Scientist: What surface does this nanobody cover on its target, a YdhG-like domain-containing protein from Chryseobacterium?

Target: MENTFKNIDDYILLFPINVQKRFIGLRKAIHSQVPNLEEYISYQMPAFKYKGKPLVYFAGYKKHIGFYPGAEGIKNFEKDFEERNYKFSKGAVQFPIDEDIPLDLVNKIVAFRITEIEQKKS

Starting binder: QLQLVESGGGLVQAGGSMRLSCAASRNIDDMLVGWHRQAPGKQRELVAKIGDGITSYADSVKGRFTISRDNTKNTVYLQMNSLKVEDTAVYYCAALDFFLLRDYWGQGTQVTVSS

Computed backbone of the complex, before any changes:
């Protein structure tokens, strides 16, 4: 079985309809924070760039959606993840596949990451 | 920079086993490390990844391949069992730096499975 994804649209279409809805919502929430985000595929995962720098990734797994906002995007929201009983690590948080995406939390994390990128001028 | 060096590839008969190693030049505990493969004429595909409590496999290798990490040696392994001719490919180790969301790639190692 060959998993080749050229863009995020193709990636999303490989999942069941209920999961597609959640990915669409997540993708929309990410875009809502700033105009002109670039989409791409990296590590066979949907990914987003802001001002030429990686912003966030997400991916679908059997029982969860993985969200990868960078180490500081995890570290600064650990209490929020604990309160919601999400599993998380230094670079990833897991949203249960059968639950609504916490779009308000995603918005906060992405906003934080945008600020982080702007403050760390290359 | 981070250097990744793959080893352990070669020729193996179908049904056999092989273990690939990916040695990193510095600590990779904070990274998502993956094995990708590319067969001739095909696009590169993720085979397995490990990091931050997540282990994931491509459907084509589940039950046959196991990814593992030895943090004391900065090394990630891919144990490949019950090898099939379609597993023939160049296997690449890659690491995604969670802090910078930047990736690094090894040079690749050839795995050839003969019938």

Colleague: A tyrosine-rich patch of strands and loops, including target Tyr43, Tyr57 and Tyr61, with helical Ala71 alongside. All structures and binding effects here are computed, not measured. Numbering is sequential along each chain.

Scientist: Is the D103W variant worse at binding than the start?

Colleague: Yes, it is predicted to be far worse. Binder Asp103, in CDR3, rests against target Tyr43. With tryptophan, no reliable pose emerges, perhaps because the ring is too bulky.

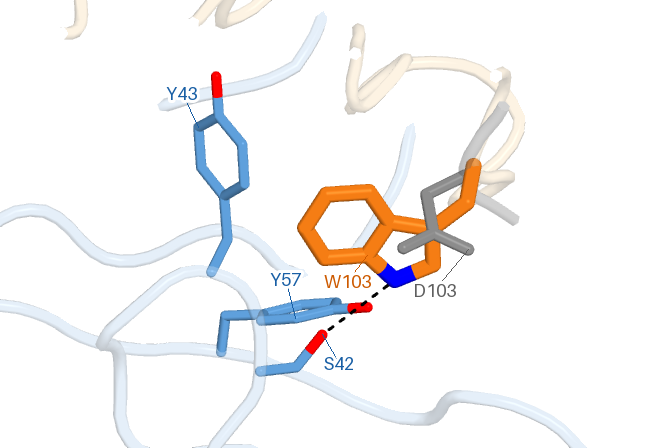
D103W near target Tyr43 and Tyr57, with the old side chain gray, the new orange and target residues blue. The close-ups each come from a single predicted structure, whose polar contacts are dashed; the description keeps to bonds found in a majority of the models.

Scientist: Does D52W bring stronger binding?

Colleague: Yes, far stronger in the prediction, making it the running best. In CDR2, Asp52 hydrogen-bonds to target Ser89 and Gly91, whereas Trp52 lies against target Tyr68, plausibly burying its ring. The binder shifts, adding hydrogen bonds to target Ala71 and Tyr43.

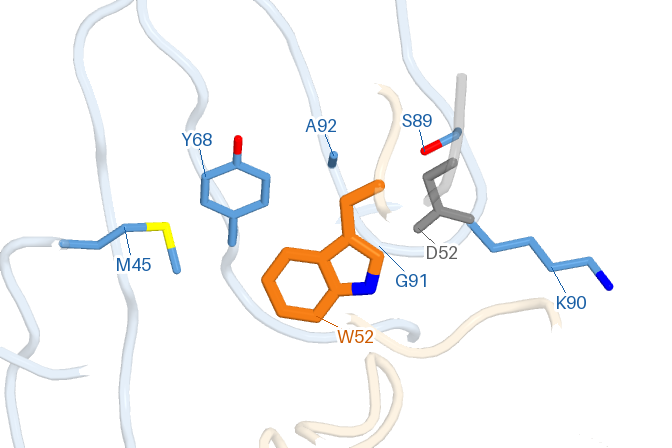
D52W with target Tyr68, Ser89 and Gly91.

Scientist: Does L96Y+F98A+L100Q improve the fit?

Colleague: No, modelled binding worsens greatly. In CDR3, Leu96 touches target Tyr43 and Tyr57, Phe98 meets target Ala71, Lys90 and Gly91, and Leu100 reaches target Lys120. The variant's placement is uncertain, and no single change can be blamed.

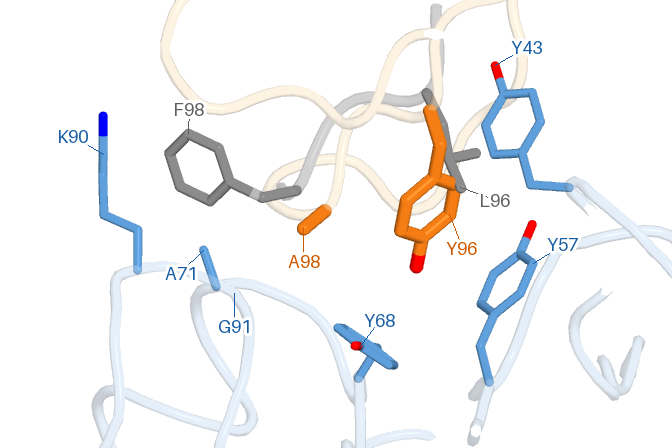
L96Y+F98A with target Tyr43, Tyr57 and Ala71.

Scientist: Is the L101Y version a better binder?

Colleague: No, it is expected to be much poorer. Binder Leu101 nestles against target Pro54, Tyr57 and Gly70. Tyrosine instead hydrogen-bonds to target Lys120, and the shifted binder loses the recently added bonds to target Ala71 and Tyr43. That niche apparently suits leucine's smaller, nonpolar shape.

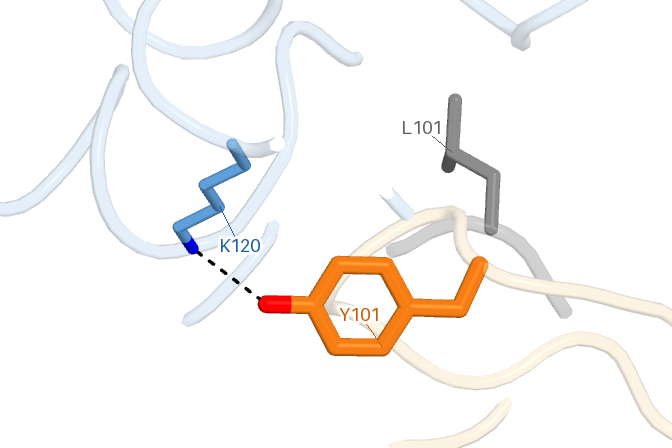
L101Y with target Lys120, the old binder laid onto the new pose.

Scientist: How does D30W compare with the running best?

Colleague: It probably underperforms badly. Asp30, in CDR1, forms a salt bridge with target Lys90. Tryptophan cannot supply that charge pairing, and the variant has no dependable pose.

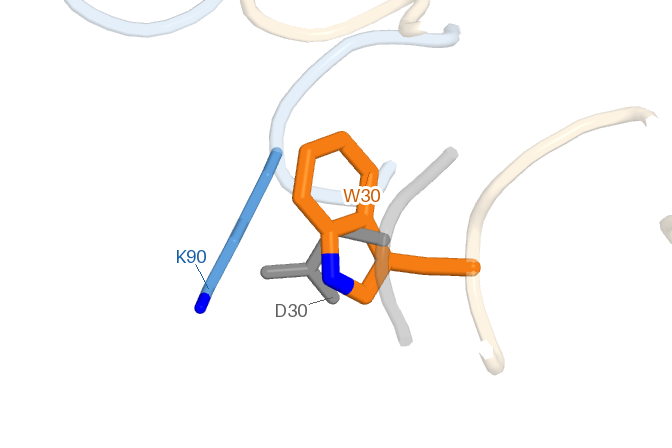
D30W with target Lys90.

Scientist: If built, would K49L+A95P beat the running best?

Colleague: Probably not; it would fall far short. Binder Lys49 hydrogen-bonds to the backbone of target Tyr43, and binder Ala95 bonds to that residue through its own backbone. Leucine lacks lysine's donor and proline constrains the chain, so either might explain why the complex becomes uncertain.

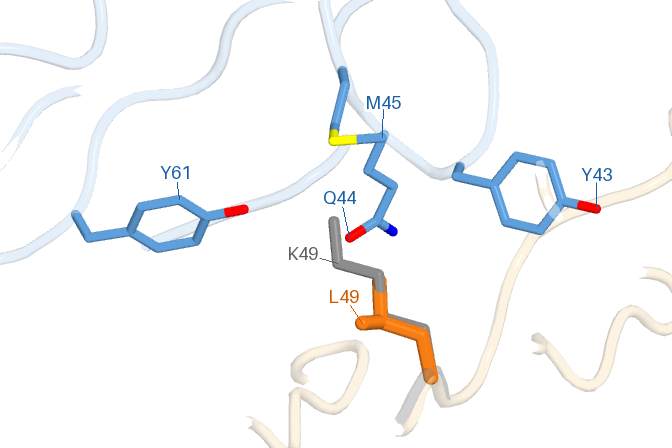
K49L with target Tyr43 and Tyr61, the variant laid onto the earlier pose.

Scientist: Is L96Y+F99H worse at binding?

Colleague: Yes, far worse by prediction, with no trustworthy placement. Binder Phe99 touches target Ala71 and shares a backbone hydrogen bond with it. Both trials containing L96Y fare badly, suggesting crowding at target Tyr43 and Tyr57, though neither isolates it.

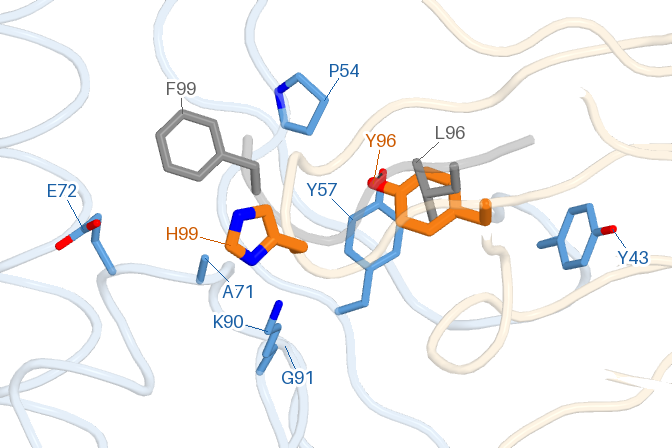
L96Y+F99H with target Tyr43, Tyr57 and Ala71.

Scientist: Does F98Y+L101Y strengthen binding?

Colleague: No, computed binding weakens. Binder Tyr98 keeps target Ala71 and Lys90 but loses Gly91, while binder Tyr101 only grazes target Pro54. The pose shifts and binder Leu100 reaches target Tyr57, perhaps partly replacing the lost leucine.

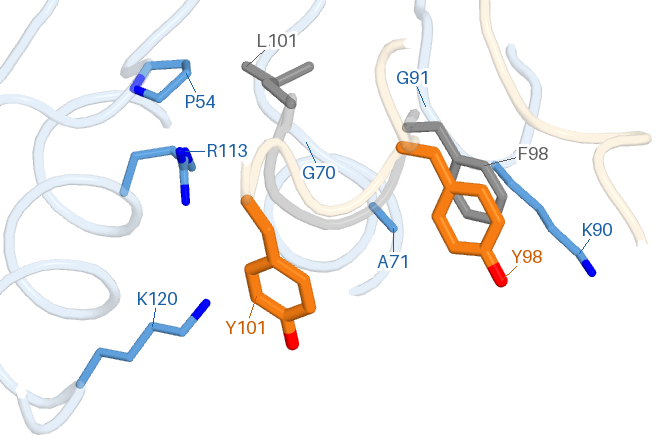
F98Y+L101Y with target Pro54, Ala71 and Lys90.

Scientist: Does M31F+W52R+F99A improve complementarity?

Colleague: Yes, predicted binding improves, and all three changes carry forward. Binder Ala99 keeps the backbone bond to target Ala71 and touches target Lys90. Binder position 31 has no lasting contact before or after, and Arg52 gives up target Tyr68. Elsewhere, binder Leu32 and Phe98 gain target Met45, and binder Ala94 meets target Tyr43. This nonpolar packing may explain the gain.

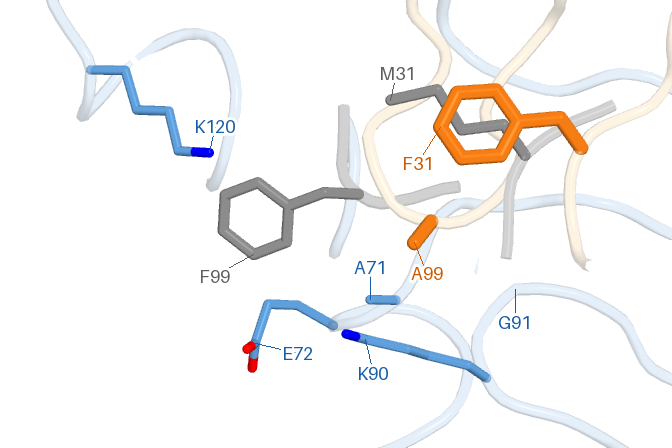
M31F+F99A with target Ala71 and Lys90.

Scientist: Does G51H+R52D make a better binder?

Colleague: Yes, it is predicted to be better and becomes the running best. Unlike glycine, His51 in CDR2 reaches target Tyr68, while neither Arg52 nor Asp52 holds a steady contact. Binder Phe98 adds target Tyr57, and binder Asp103 regains a hydrogen bond to target Tyr43. Covering Tyr68 may help, though the changes are not separated.

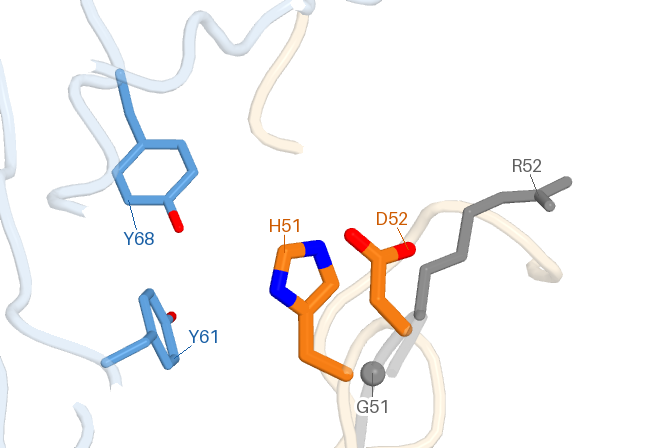
G51H+R52D with target Tyr61 and Tyr68.

Scientist: Evaluate F98A+A99G against the running best.

Colleague: It probably underperforms. Binder Phe98 spans target Met45, Tyr57, Tyr68 and Gly91; alanine reaches only Gly91. Binder Gly99 preserves the backbone bond, so the missing ring is the likelier cause, despite new CDR2 contacts.

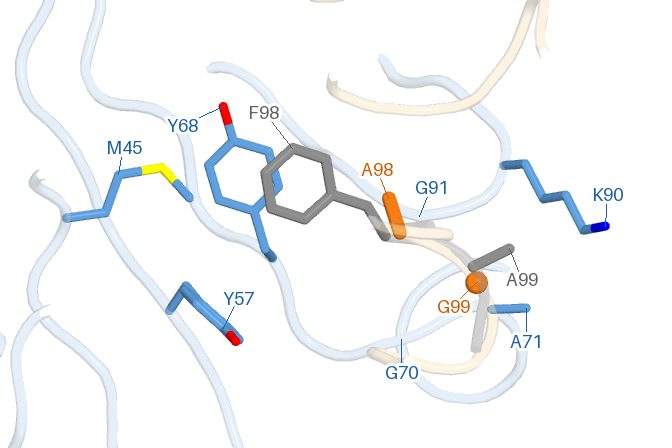
F98A+A99G with target Met45, Tyr57, Tyr68 and Ala71.

Scientist: Would H51F, if made, beat the running best?

Colleague: Probably not; they would be about even, so binder His51 stays. Both rings lean on target Tyr68, suggesting that histidine's polarity matters little here.

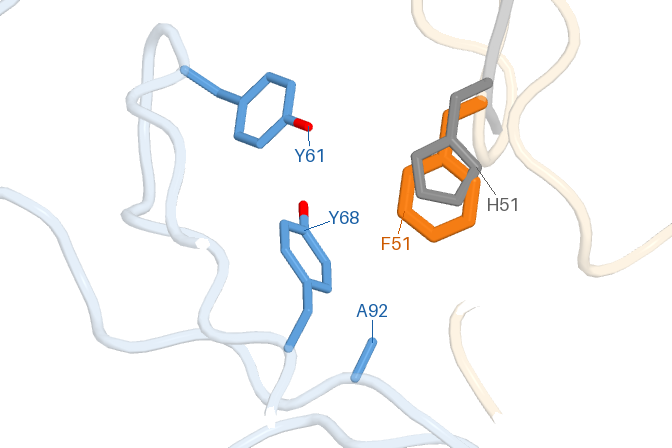
H51F with target Tyr61 and Tyr68.

Scientist: Is K49Q+F98A+A99Y worse at binding?

Colleague: Yes, much worse as modelled. Binder Gln49 loses the hydrogen bond to target Tyr43, Ala98 lacks the ring's broad packing, and Tyr99 touches target Ala71 while the backbone bond passes to binder Ala98. In the shifted pose, binder framework residues His36 and Leu46 also leave target Tyr43.

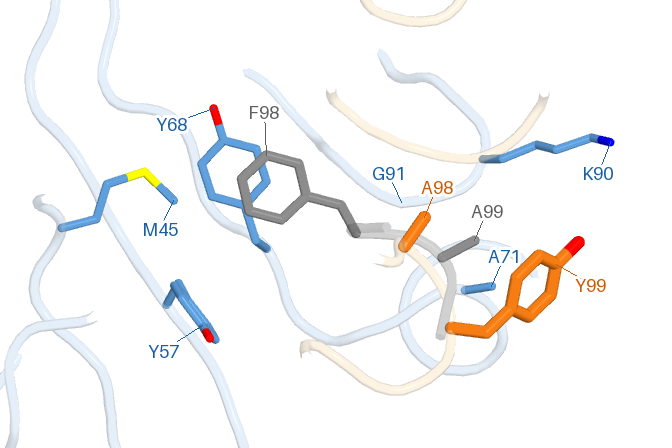
F98A+A99Y with target Met45, Tyr57 and Ala71.

Scientist: Does L96E+F98I+D103L give stronger binding?

Colleague: No, predicted binding weakens sharply, and the pose is unresolved. Binder Glu96 puts charge where leucine meets target Tyr43 and Tyr57, Ile98 removes the binder's ring, and Leu103 cannot make aspartate's hydrogen bond to target Tyr43. Any could contribute.

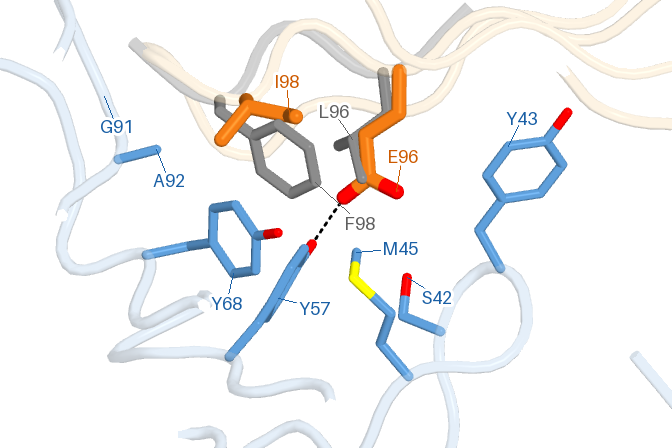
L96E+F98I with target Tyr43, Met45 and Tyr57.

Scientist: Does F31L+S56G improve the interface?

Colleague: No, computed binding is essentially unchanged, and neither change is kept. Binder position 31 still lacks steady contact, and Gly56 loses serine's faint touch on target Gln44. Binder His51 leaves target Tyr68 without evident cost, so that contact may be dispensable.

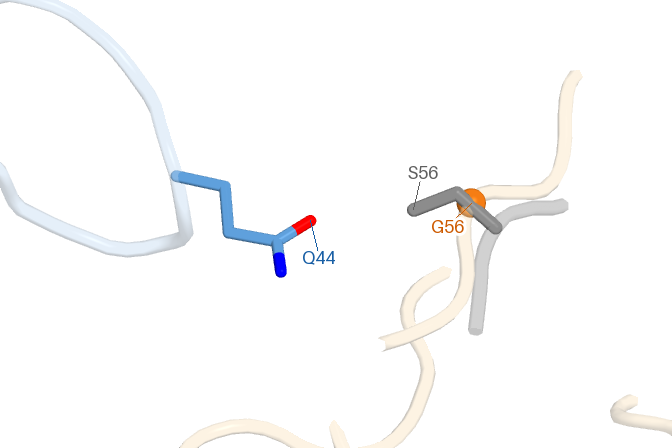
S56G with target Gln44.

Scientist: Is A58N+F98H+L101W a better binder?

Colleague: No, it is expected to be far poorer and cannot be placed reliably. Binder Ala58 has no stable contact, so suspicion falls on the more polar His98 and bulkier Trp101, both replacing binder residues that cover target Tyr57.

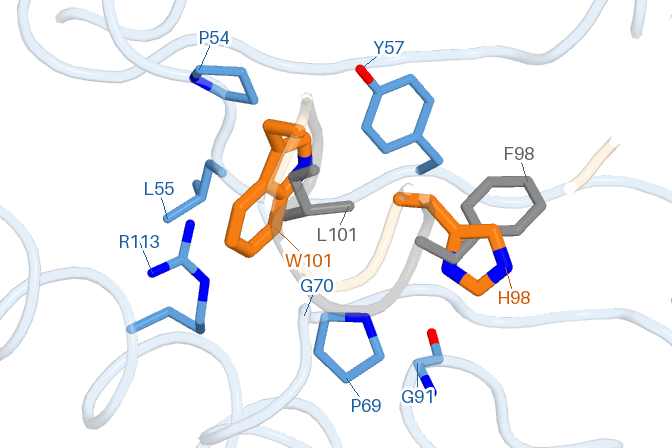
F98H+L101W with target Pro54, Tyr57 and Gly70.

Scientist: How does I54F+A58R+L101W compare?

Colleague: It probably underperforms by a wide margin. Binder Phe54 keeps target Tyr61 and adds His64, binder Arg58 reaches target Glu2, and binder Trp101 spreads beyond leucine's niche to target Leu55, Val56, Tyr68 and Pro69. Binder Leu32 loses target Met45, but the contacts do not readily explain so large a drop.

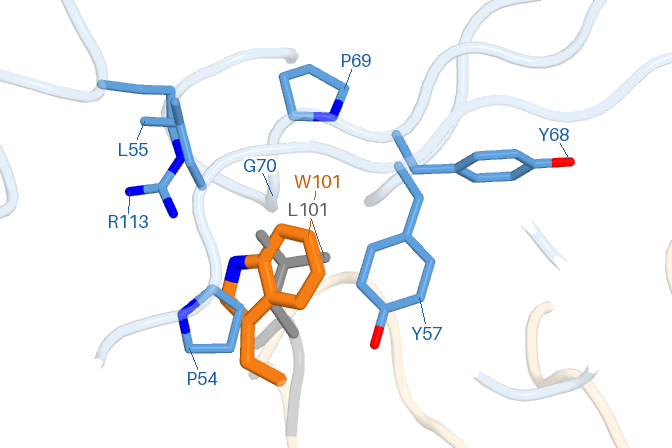
L101W with target Pro54, Tyr57 and Tyr68.

Scientist: Assuming L32F+A99I were built, would it win?

Colleague: Probably not; it would trail far behind. Binder Phe32 keeps target Tyr43 and Met45 and adds Tyr68, which binder His51 loses. Binder Ile99 retains the backbone bond and adds packing against target Ala71. Crowding is possible, but the contacts leave the cause unclear.

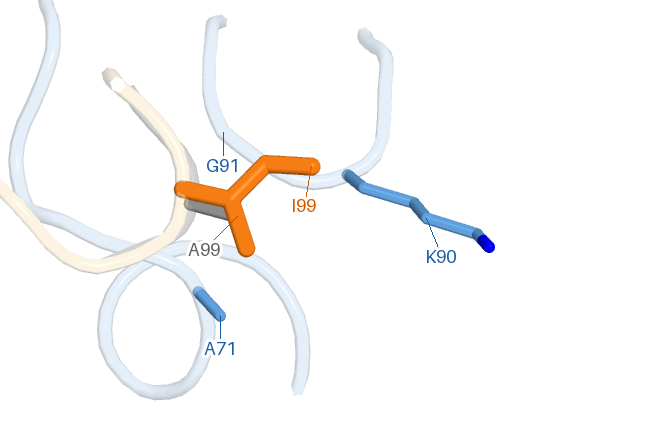
A99I with target Ala71 and Lys90.

Scientist: Is S56G alone worse than the running best?

Colleague: No, it is predicted to be about equivalent, and binder Ser56 stays. Glycine loses only a glancing contact with target Gln44.

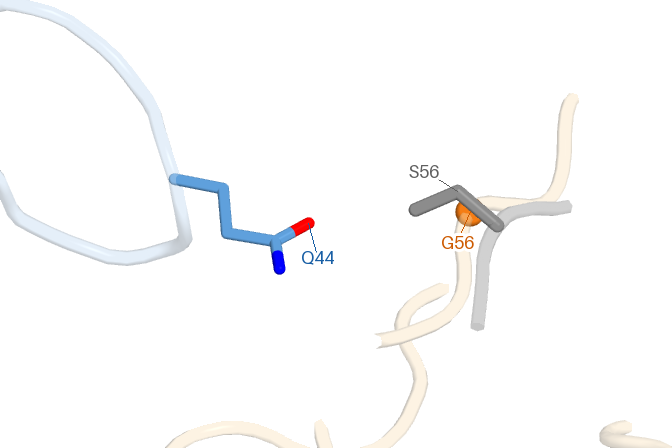
S56G beside target Gln44.

Scientist: Which design ranks highest overall?

Colleague: The one from the G51H+R52D trial, predicted to bind far better than the start. With binder position 52 back to aspartate, its net changes are M31F+G51H+F99A.

Final binder: QLQLVESGGGLVQAGGSMRLSCAASRNIDDFLVGWHRQAPGKQRELVAKIHDGITSYADSVKGRFTISRDNTKNTVYLQMNSLKVEDTAVYYCAALDFALLRDYWGQGTQVTVSS

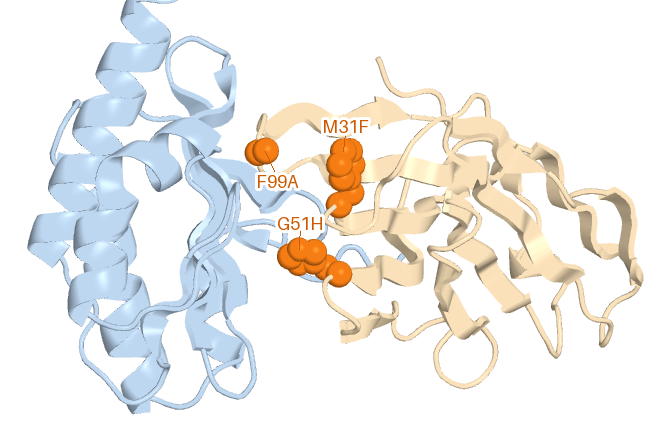
The final complex, target pale blue and binder pale orange, with side chains that differ from the start as orange spheres.

Scientist: What does this target want from a binder?

Colleague: The predictions favor well-sized nonpolar side chains over target Tyr43, Met45 and Tyr57: leucines at binder positions 32, 96 and 101, and phenylalanine at 98, although only Leu101 is tested alone. They favor binder Lys49 and Asp103 hydrogen-bonding to target Tyr43, and keeping binder Asp30. Alanine suffices at binder position 99, whose backbone bonds to target Ala71. A CDR2 ring near target Tyr68 can help, with histidine and phenylalanine comparable at 51.

They disfavor tryptophan at binder positions 30 and 103, large aromatics at 101, and combinations that replace Leu96 or Phe98. Touching more of this target does not by itself improve predicted binding.